The target is the bacterial small ribosomal subunit protein uS4.

Target sequence: MARNAGPKCRMCRREGMKLYLKGTKCEGDKCTLNKRNQAPGQHGTSRRSLSNYGKQLREKQKAKRIYGILEKQFSNYVGKALKTKGVTGEVLLHNLETRFDNVVYRSGFAVSRGQARQFIRNGLFLVNDKKVDIPSQQLKVGDIIKPVSFEKIQLREGFVLPEWLEANVKEKYVKFSRLPNQDDVQERIDIPLIVEYYSR

Starting minibinder sequence: MEEQLEEIFEFFLELLEEVESSYEGMLYESYQFFIQGIEEGNEDQVKNNAEDIIEILEDLREMLEELLKFLKNEVEKVLNQ

Predicted structure:
Amino acid sequence: MARNAGPKCRMCRREGMKLYLKGTKCEGDKCTLNKRNQAPGQHGTSRRSLSNYGKQLREKQKAKRIYGILEKQFSNYVGKALKTKGVTGEVLLHNLETRFDNVVYRSGFAVSRGQARQFIRNGLFLVNDKKVDIPSQQLKVGDIIKPVSFEKIQLREGFVLPEWLEANVKEKYVKFSRLPNQDDVQERIDIPLIVEYYSR
Amino acid sequence: MEEQLEEIFEFFLELLEEVESSYEGMLYESYQFFIQGIEEGNEDQVKNNAEDIIEILEDLREMLEELLKFLKNEVEKVLNQ
């Protein structure tokens, strides 16, 4: 659904709210919420604080949106990564990318991570020949992910199988062949900003 | 003072819009799966997505509380200058 094809103003994008705003005019780039662009300089330190918080919040929310996980679970991943020896960003990325729902999505078996979660919860996937219905389960190198009924799965058009996953087209499964790294992630995530958000 | 407060509230409204938009997408998706569960008679899918909608709303509440905490702190800095 092309819900974002309409006007840029958030009030006009929310059809349920238009009943309160029928008298409100949105003229694209003339919306006052979009026109405020103020030069920094009056209180540079205060403006920098607002900008840093905004960047950190945005990046944290971006990561949550990408993987479709909520604050409690996401903050637990960050906390675990901070306590683990090694590079925190690599640990966080590893924990996010190795979620069962993410692997199902990256394998092309679902059109979104949300759909992948529904498929997993409905018992439509096997891990090492056993049904697993926990979308947040962490997969390990060597794990084999297979749909229960491949003929009922419509592969996502135009997906690109990441290099850390290995497809067996003949046997109709995907193998978790190596740990992912930052180059394997579809969207760039500025991990330092996320760590900074949780260190505030 | 007035210009600083205007900047703070404008920034807050900008962040609020971004946060609400993010959760709107998740709510819409869970609601569609909830409806699909009803249409297909999939009781587990109905229950799971009803719970998901509540969890998403609770997460939004926590995020709004964090934004409010930030806003209060920034406003207090200006008022106590």
């Amino acid at each position: 659904m092309a819900r974002n094809a309409g006007p840029k103003c958030r009030m006009c994008r929310r059809e349920g709210m238009k009943l309160y705003l029928k008298g409100t005019k949105c003229e694209g780039d003339k919306c006052t919420l979009n026109k405020r662009n103020q030069a920094p300089g009056q209180h540079g330190t205060s403006r920098r604080s607002l900008s840093n918080y905004g960047k950190q919040l945005r990046e944290k929310q971006k990561a949550k949106r990408i993987y479709g996980i909520l604050e409690k679970q996401f903050s637990n991943y960050v906390g675990k990564a901070l306590k683990t020896k090694g590079v925190t960003g690599e640990v966080l990325l590893h924990n996010l990318e190795t979620r069962f729902d993410n692997v199902v999505y990256r394998s092309g078996f679902a059109v979104s991570r949300g759909q992948a979660r529904q498929f997993i919860r409905n018992g439509l996937f096997l891990v090492n020949d056993k049904k697993v219905d926990i979308p947040s389960q962490q997969l390990k190198v060597g794990d084999i992910i297979k749909p229960v009924s491949f003929e009922k799965i419509q592969l996502r058009e135009g997906f690109v199988l990441p290099e850390w996953l290995e497809a067996n087209v003949k046997e109709k499964y995907v193998k978790f062949s190596r740990l992912p790294n930052q180059d394997d992630v579809q969207e760039r995530i500025d991990i330092p900003l996320i760590v900074e958000y949780y260190s505030r | 003072m007035e210009e600083q407060l205007e900047e703070i509230f404008e920034f807050f409204l900008e962040l609020l819009e971004e946060v609400e938009s993010s959760y709107e997408g998740m709510l819409y998706e869970s609601y569609q799966f909830f409806i699909q569960g009803i249409e297909e008679g999939n009781e587990d899918q109905v229950k799971n997505n009803a719970e998901d909608i509540i969890e998403i709303l609770e997460d939004l509440r926590e995020m709004l509380e964090e934004l409010l905490k930030f806003l209060k702190n920034e406003v207090e800095k200006v008022l106590n200058q």

All the structures and binding outcomes described here are computed predictions, and none has been measured in an experiment.

## Step 1: L67I

L67, in the binder's second helix, only grazes the target's Y53 and L57. With L67I on the binder, predicted affinity roughly matches that of the starting design, which remains the best design so far.

I67 packs against L57 and the pose shifts: the binder's E7 reaches the target's H43 and R47, while several other contacts of the first helix disappear. One aliphatic side chain seems to serve about as well as the other.

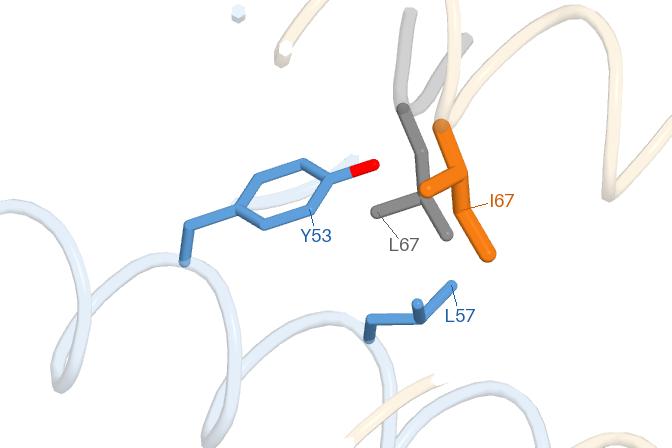
L67I beside the target's Y53 and L57, with the old side chain in gray, the new one in orange and target residues in blue. Only one of the repeated predictions is pictured each time, with dashes for its possible hydrogen bonds; the text follows the consensus of the predictions, so the two can differ.

## Step 2: E74T

E74, near the end of the second helix, rests against the target's L50. Introduce E74T and the model gives no real shift in binding, so the mutation is not kept.

The shorter threonine hardly reaches L50. In the shifted pose, the binder's E7 forms a salt bridge with the target's R47, which may make up for the lost packing.

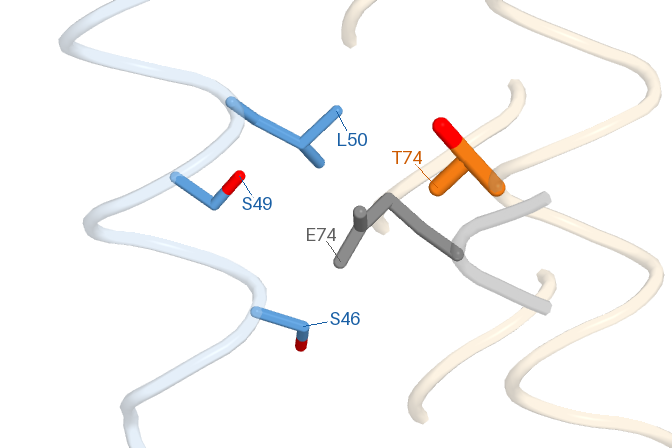
E74T with the target's S46, S49 and L50.

## Step 3: Q4L

Q4, at the start of the first helix, has no lasting contact with the target. Between the best design so far and the Q4L variant, neither is predicted to be the better binder, and Q4 stays.

Leucine finds no steady partner either, although the pose moves. A hydrophobic side chain presumably offers little without a surface to bury itself against.

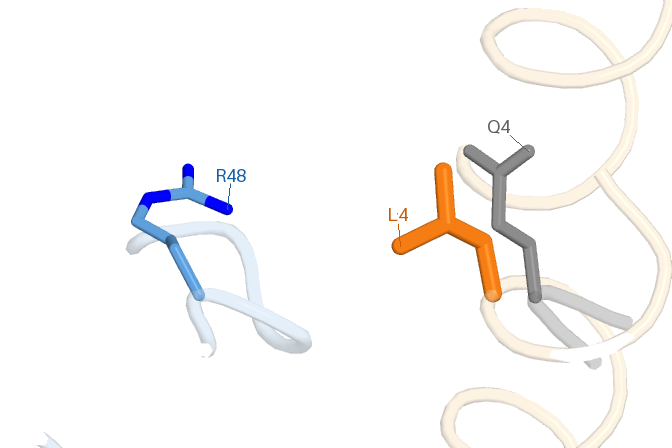
Q4L near the target's R48, with the old binder superimposed on the new pose.

## Step 4: M26I

M26, in the first helix, lies against L70 in a loop of the target. Per the model, M26I probably does not alter affinity, and methionine is retained.

The shorter, branched isoleucine only brushes L70, but the binder's E55 now packs there. Cover for this leucine may be able to come from either helix.

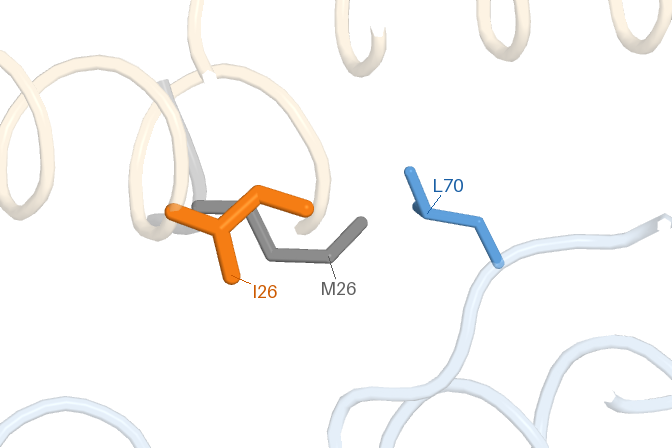
M26I next to the target's L70.

## Step 5: E6K

E6, early in the first helix, forms a salt bridge with the target's R36. After the charge reversal E6K, predicted affinity holds, and the best design so far is unchanged.

K6 has no steady target contact, and other contacts are both gained and lost. The original bridge probably contributes little, as is common for ion pairs exposed to water.

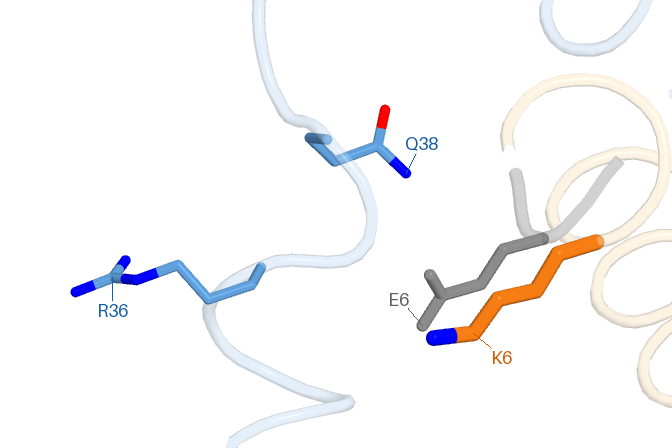
E6K with the target's R36 and Q38.

## Step 6: Q4S

Q4S puts a small polar residue in place of the binder's glutamine, which has no stable partner on the target. Compared with the best design so far, it is predicted to preserve affinity, and it is set aside.

S4 makes only glancing contact with the target's S49. Since glutamine, leucine and serine fare alike, this position appears to have little influence.

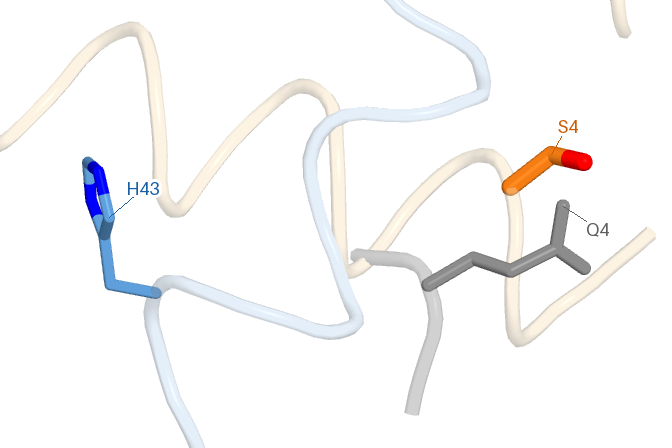
Q4S near the target's H43.

## Step 7: F70L

F70, in the second helix, packs against the target's L50 and Y53. With F70L on the binder, computed affinity is about level with the best design so far, so phenylalanine stays.

The binder's new leucine touches the same residues in a shifted pose. This suggests that the patch accepts hydrophobic bulk without requiring an aromatic ring.

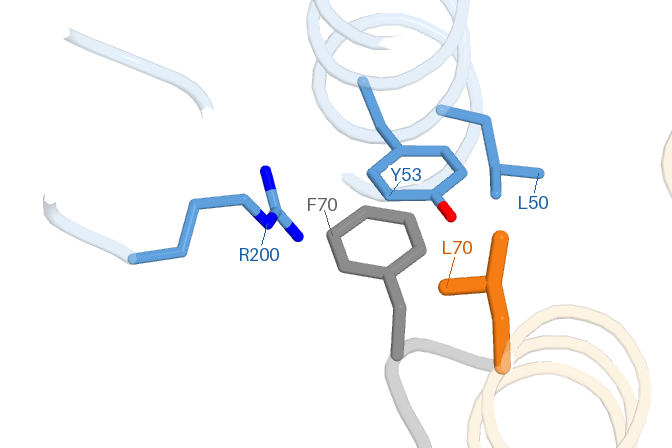
F70L with the target's L50, Y53 and R200.

## Step 8: D59W

D59, midway along the second helix, forms a salt bridge with the target's K64, packs against L70 and E71, and hydrogen-bonds to the backbone of E71. Introduce D59W and what you get is a large decline in predicted binding. The mutation is discarded.

Of these contacts, tryptophan keeps only the packing on L70. The pose shifts, and the binder's L15 loses the target's L57. New salt bridges form elsewhere, but the binder's E66 also comes close to the like-charged E71 of the target. The likely problem is that a bulky, neutral ring cannot replace a small carboxylate that satisfies both a lysine and a backbone group.

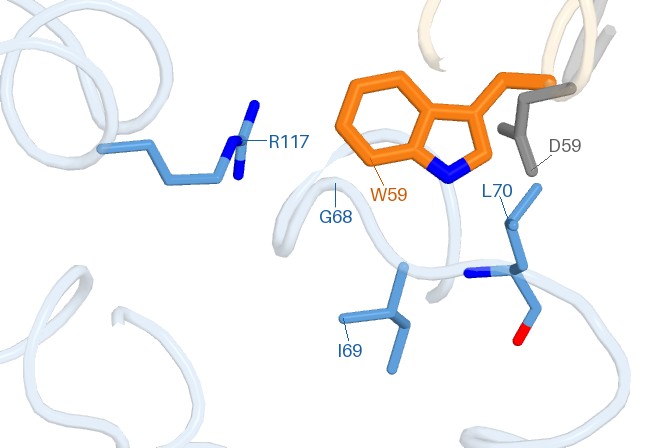
D59W with the target's G68, I69, L70 and R117, the old binder superimposed on the new pose.

## Step 9: L15N

L15, in the first helix, packs against Y53, L57 and R58 on a target helix. Of the best design so far and the L15N variant, the model favors neither as a binder, and leucine is kept.

Asparagine gives up that packing and hydrogen-bonds to the target's Q61. The pose shifts, and the binder's D52 gains a salt bridge with the target's R117. These polar contacts may offset the lost hydrophobic ones.

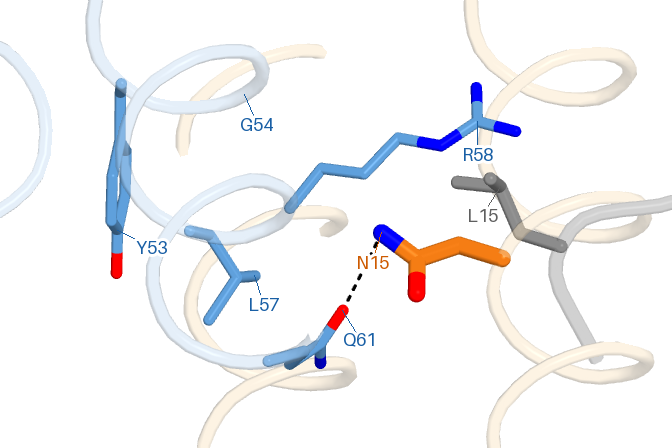
L15N among the target's Y53, G54, L57, R58 and Q61.

## Step 10: L15R

L15R places a positive charge where the binder's leucine meets the target's Y53, L57 and R58. According to the model, it probably leaves affinity about the same, and it is not carried forward.

R15 packs against R58 despite their like charges, and in the shifted pose the binder's E18 loses its salt bridge to R58. The contacts do not explain why this costs so little. Together with L15N, it suggests that position 15 is tolerant.

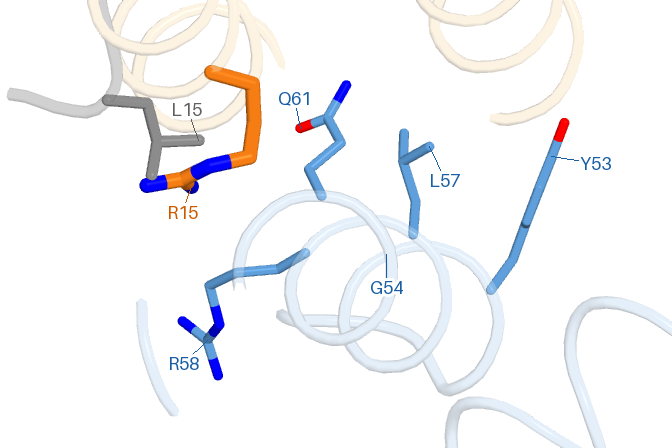
L15R among the target's Y53, G54, L57, R58 and Q61.

## Step 11: D59L

D59L puts an aliphatic side chain in place of the binder aspartate that engages the target's K64, L70 and E71. As a result, predicted affinity decreases, and D59 is retained.

L59 packs along the target's G68, I69 and L70 but makes neither polar interaction. The pose shifts, and the binder's E62 takes over the bridge to K64 and the hydrogen bond to the E71 backbone. That partial rescue, along with leucine's smaller size, may be why the loss is milder than with tryptophan. Both results point to the value of the carboxylate at position 59.

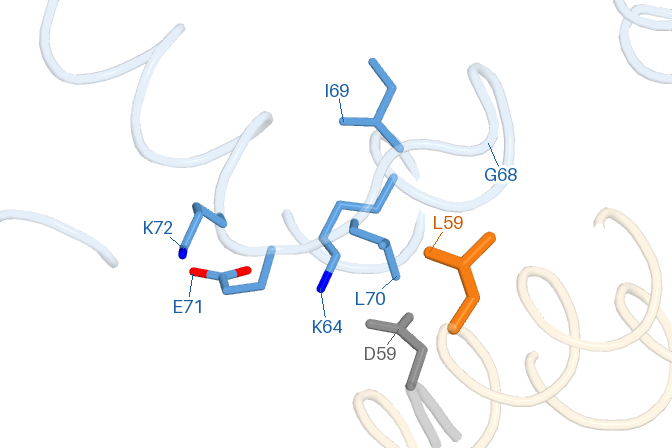
D59L with the target's K64, G68, I69, L70, E71 and K72.

## Step 12: S22F

S22, in the first helix, only just reaches the target's R65. Compared with the best design so far, S22F is predicted to enhance affinity, and the variant takes its place.

F22 packs against the target's K64 and R65. The pose shifts, bringing the binder's M63 onto the target's L57 and the binder's E66 into a salt bridge with K60. Lysine and arginine have long hydrocarbon stems, and a ring can lie against them while their charged tips stay free. Filling space that serine leaves empty probably accounts for the gain.

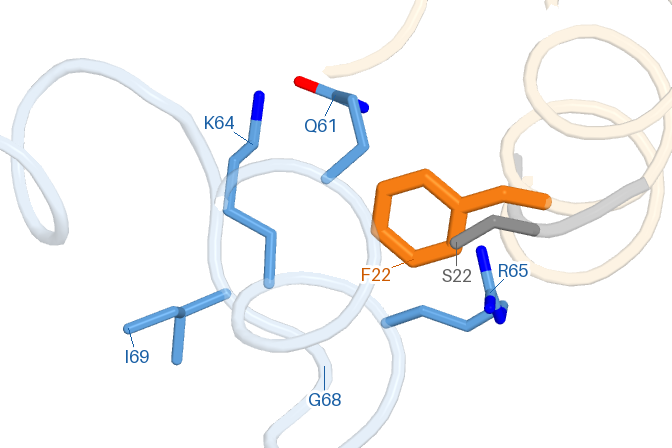
S22F with the target's Q61, K64, R65, G68 and I69, the old binder superimposed on the new pose.

## Step 13: K69F

K69, in the second helix, makes slight contact with the target's Y53. With K69F on the binder, predicted affinity matches that of the best design so far, which keeps S22F as its only mutation.

F69 packs against Y53, while the binder's N73 stops doing so. The binder's E66 also trades the target's K60 for Y53 and L57. The new ring may simply replace one contact with another.

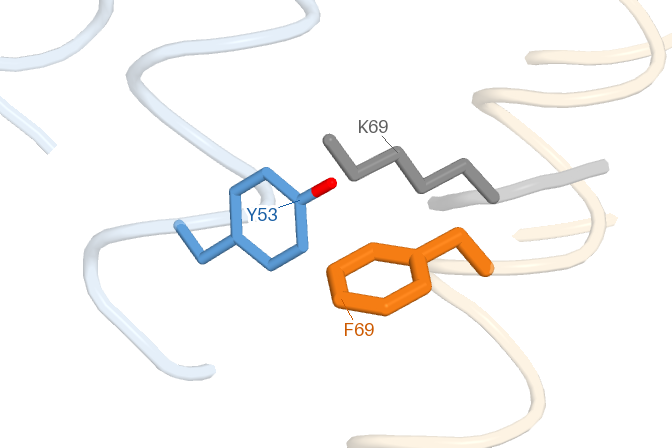
K69F beside the target's Y53.

## Step 14: E74D

In the design carrying S22F, the binder's E74 hydrogen-bonds to S51 in a target loop. Introduce E74D and you get an improvement in predicted binding. The best design so far now carries both S22F and E74D.

D74 sits against S51 and hydrogen-bonds to both its side chain and its backbone. Elsewhere, the binder's E66 moves from the target's K60 to Y53 and L57, away from the like-charged E71. A similar move accompanies K69F without benefit, so the closer fit to S51 is the likelier cause. Shortness alone may not suffice: threonine, tried on the starting design, lacks the carboxylate and brings no gain.

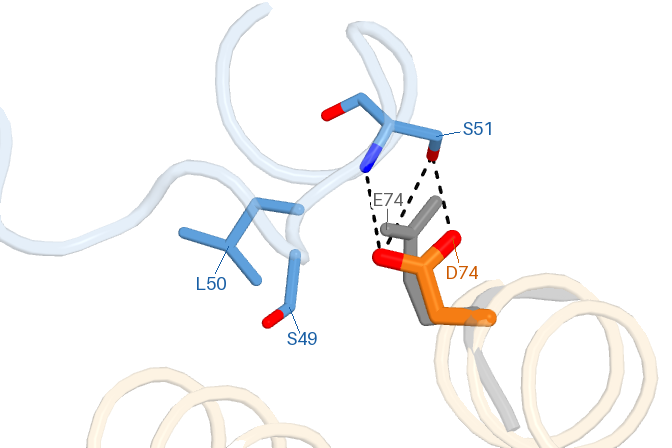
E74D with the target's S49, L50 and S51, the old binder superimposed on the new pose.

## Step 15: V19D

V19, in the first helix, makes no consistent contact with the target. Between the best design so far and the V19D variant, neither comes out ahead in predicted binding, so valine stays.

D19 gains a hydrogen bond to the target's Q61 and a salt bridge with R65, while the binder's Y23 loses its hydrogen bond to K64. That loss, and the cost of stripping water from a charged group, may cancel the gains.

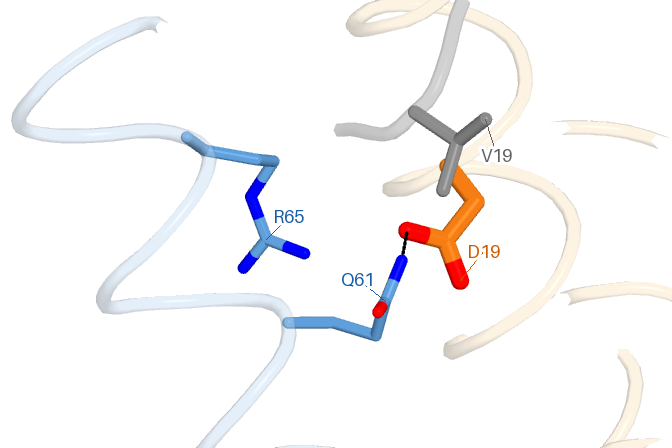
V19D with the target's Q61 and R65.

## Step 16: E14D

E14, in the first helix, forms salt bridges with the target's R47 and R58. Per the model, E14D probably has no real effect on affinity, and it is not adopted.

D14 instead pairs with the target's R10 and packs against its R14. This arginine-rich surface seems to offer alternative partners for an acid of either length.

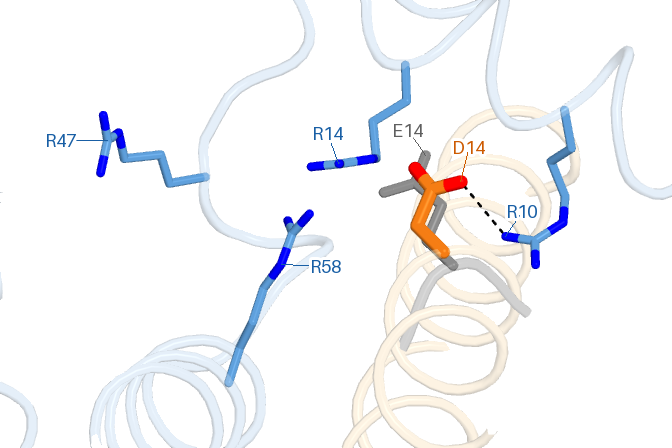
E14D among the target's R10, R14, R47 and R58.

## What the target wants

The best design overall carries S22F and E74D. It is predicted to bind better than the starting design, and its modelled interface is a confident one.

Final sequence: MEEQLEEIFEFFLELLEEVESFYEGMLYESYQFFIQGIEEGNEDQVKNNAEDIIEILEDLREMLEELLKFLKNDVEKVLNQ

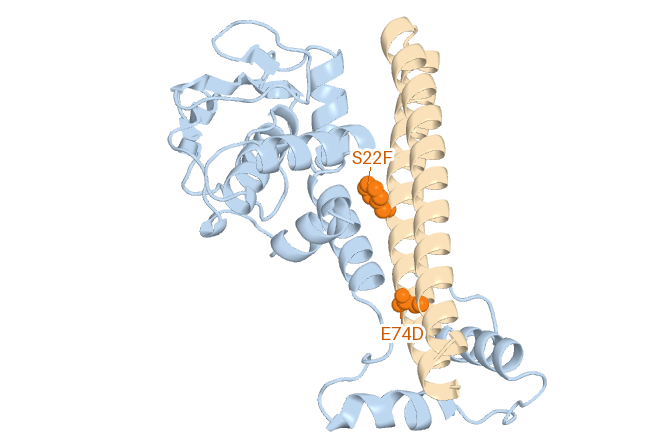
The whole final complex, with the target in pale blue, the binder in pale orange and the side chains that differ from the start as orange spheres.

The predictions favor aspartate at binder position 59, engaging the target's K64 and the backbone of E71. They also favor a large side chain, here phenylalanine, at position 22 against K64 and R65, and a short carboxylate at position 74 that hydrogen-bonds to S51.

Around these positions, the binder's F11, L15, M63 and F70 cover the target surface running from L50 to Q61, and its M26 rests on L70. Of these, positions 15, 26 and 70 tolerate the replacements tried. The binder's E14 and E18 meet target arginines, while its E29, F33, Q45, N48, N49 and D52 contact the target between S112 and N122, a region that no mutation tests directly.

The main thing to avoid, by these predictions, is a hydrophobic residue at position 59, especially a bulky one. The mutations tried at binder positions 4, 6, 14, 19, 67 and 69 bring no predicted gain, even where they add a salt bridge or new packing.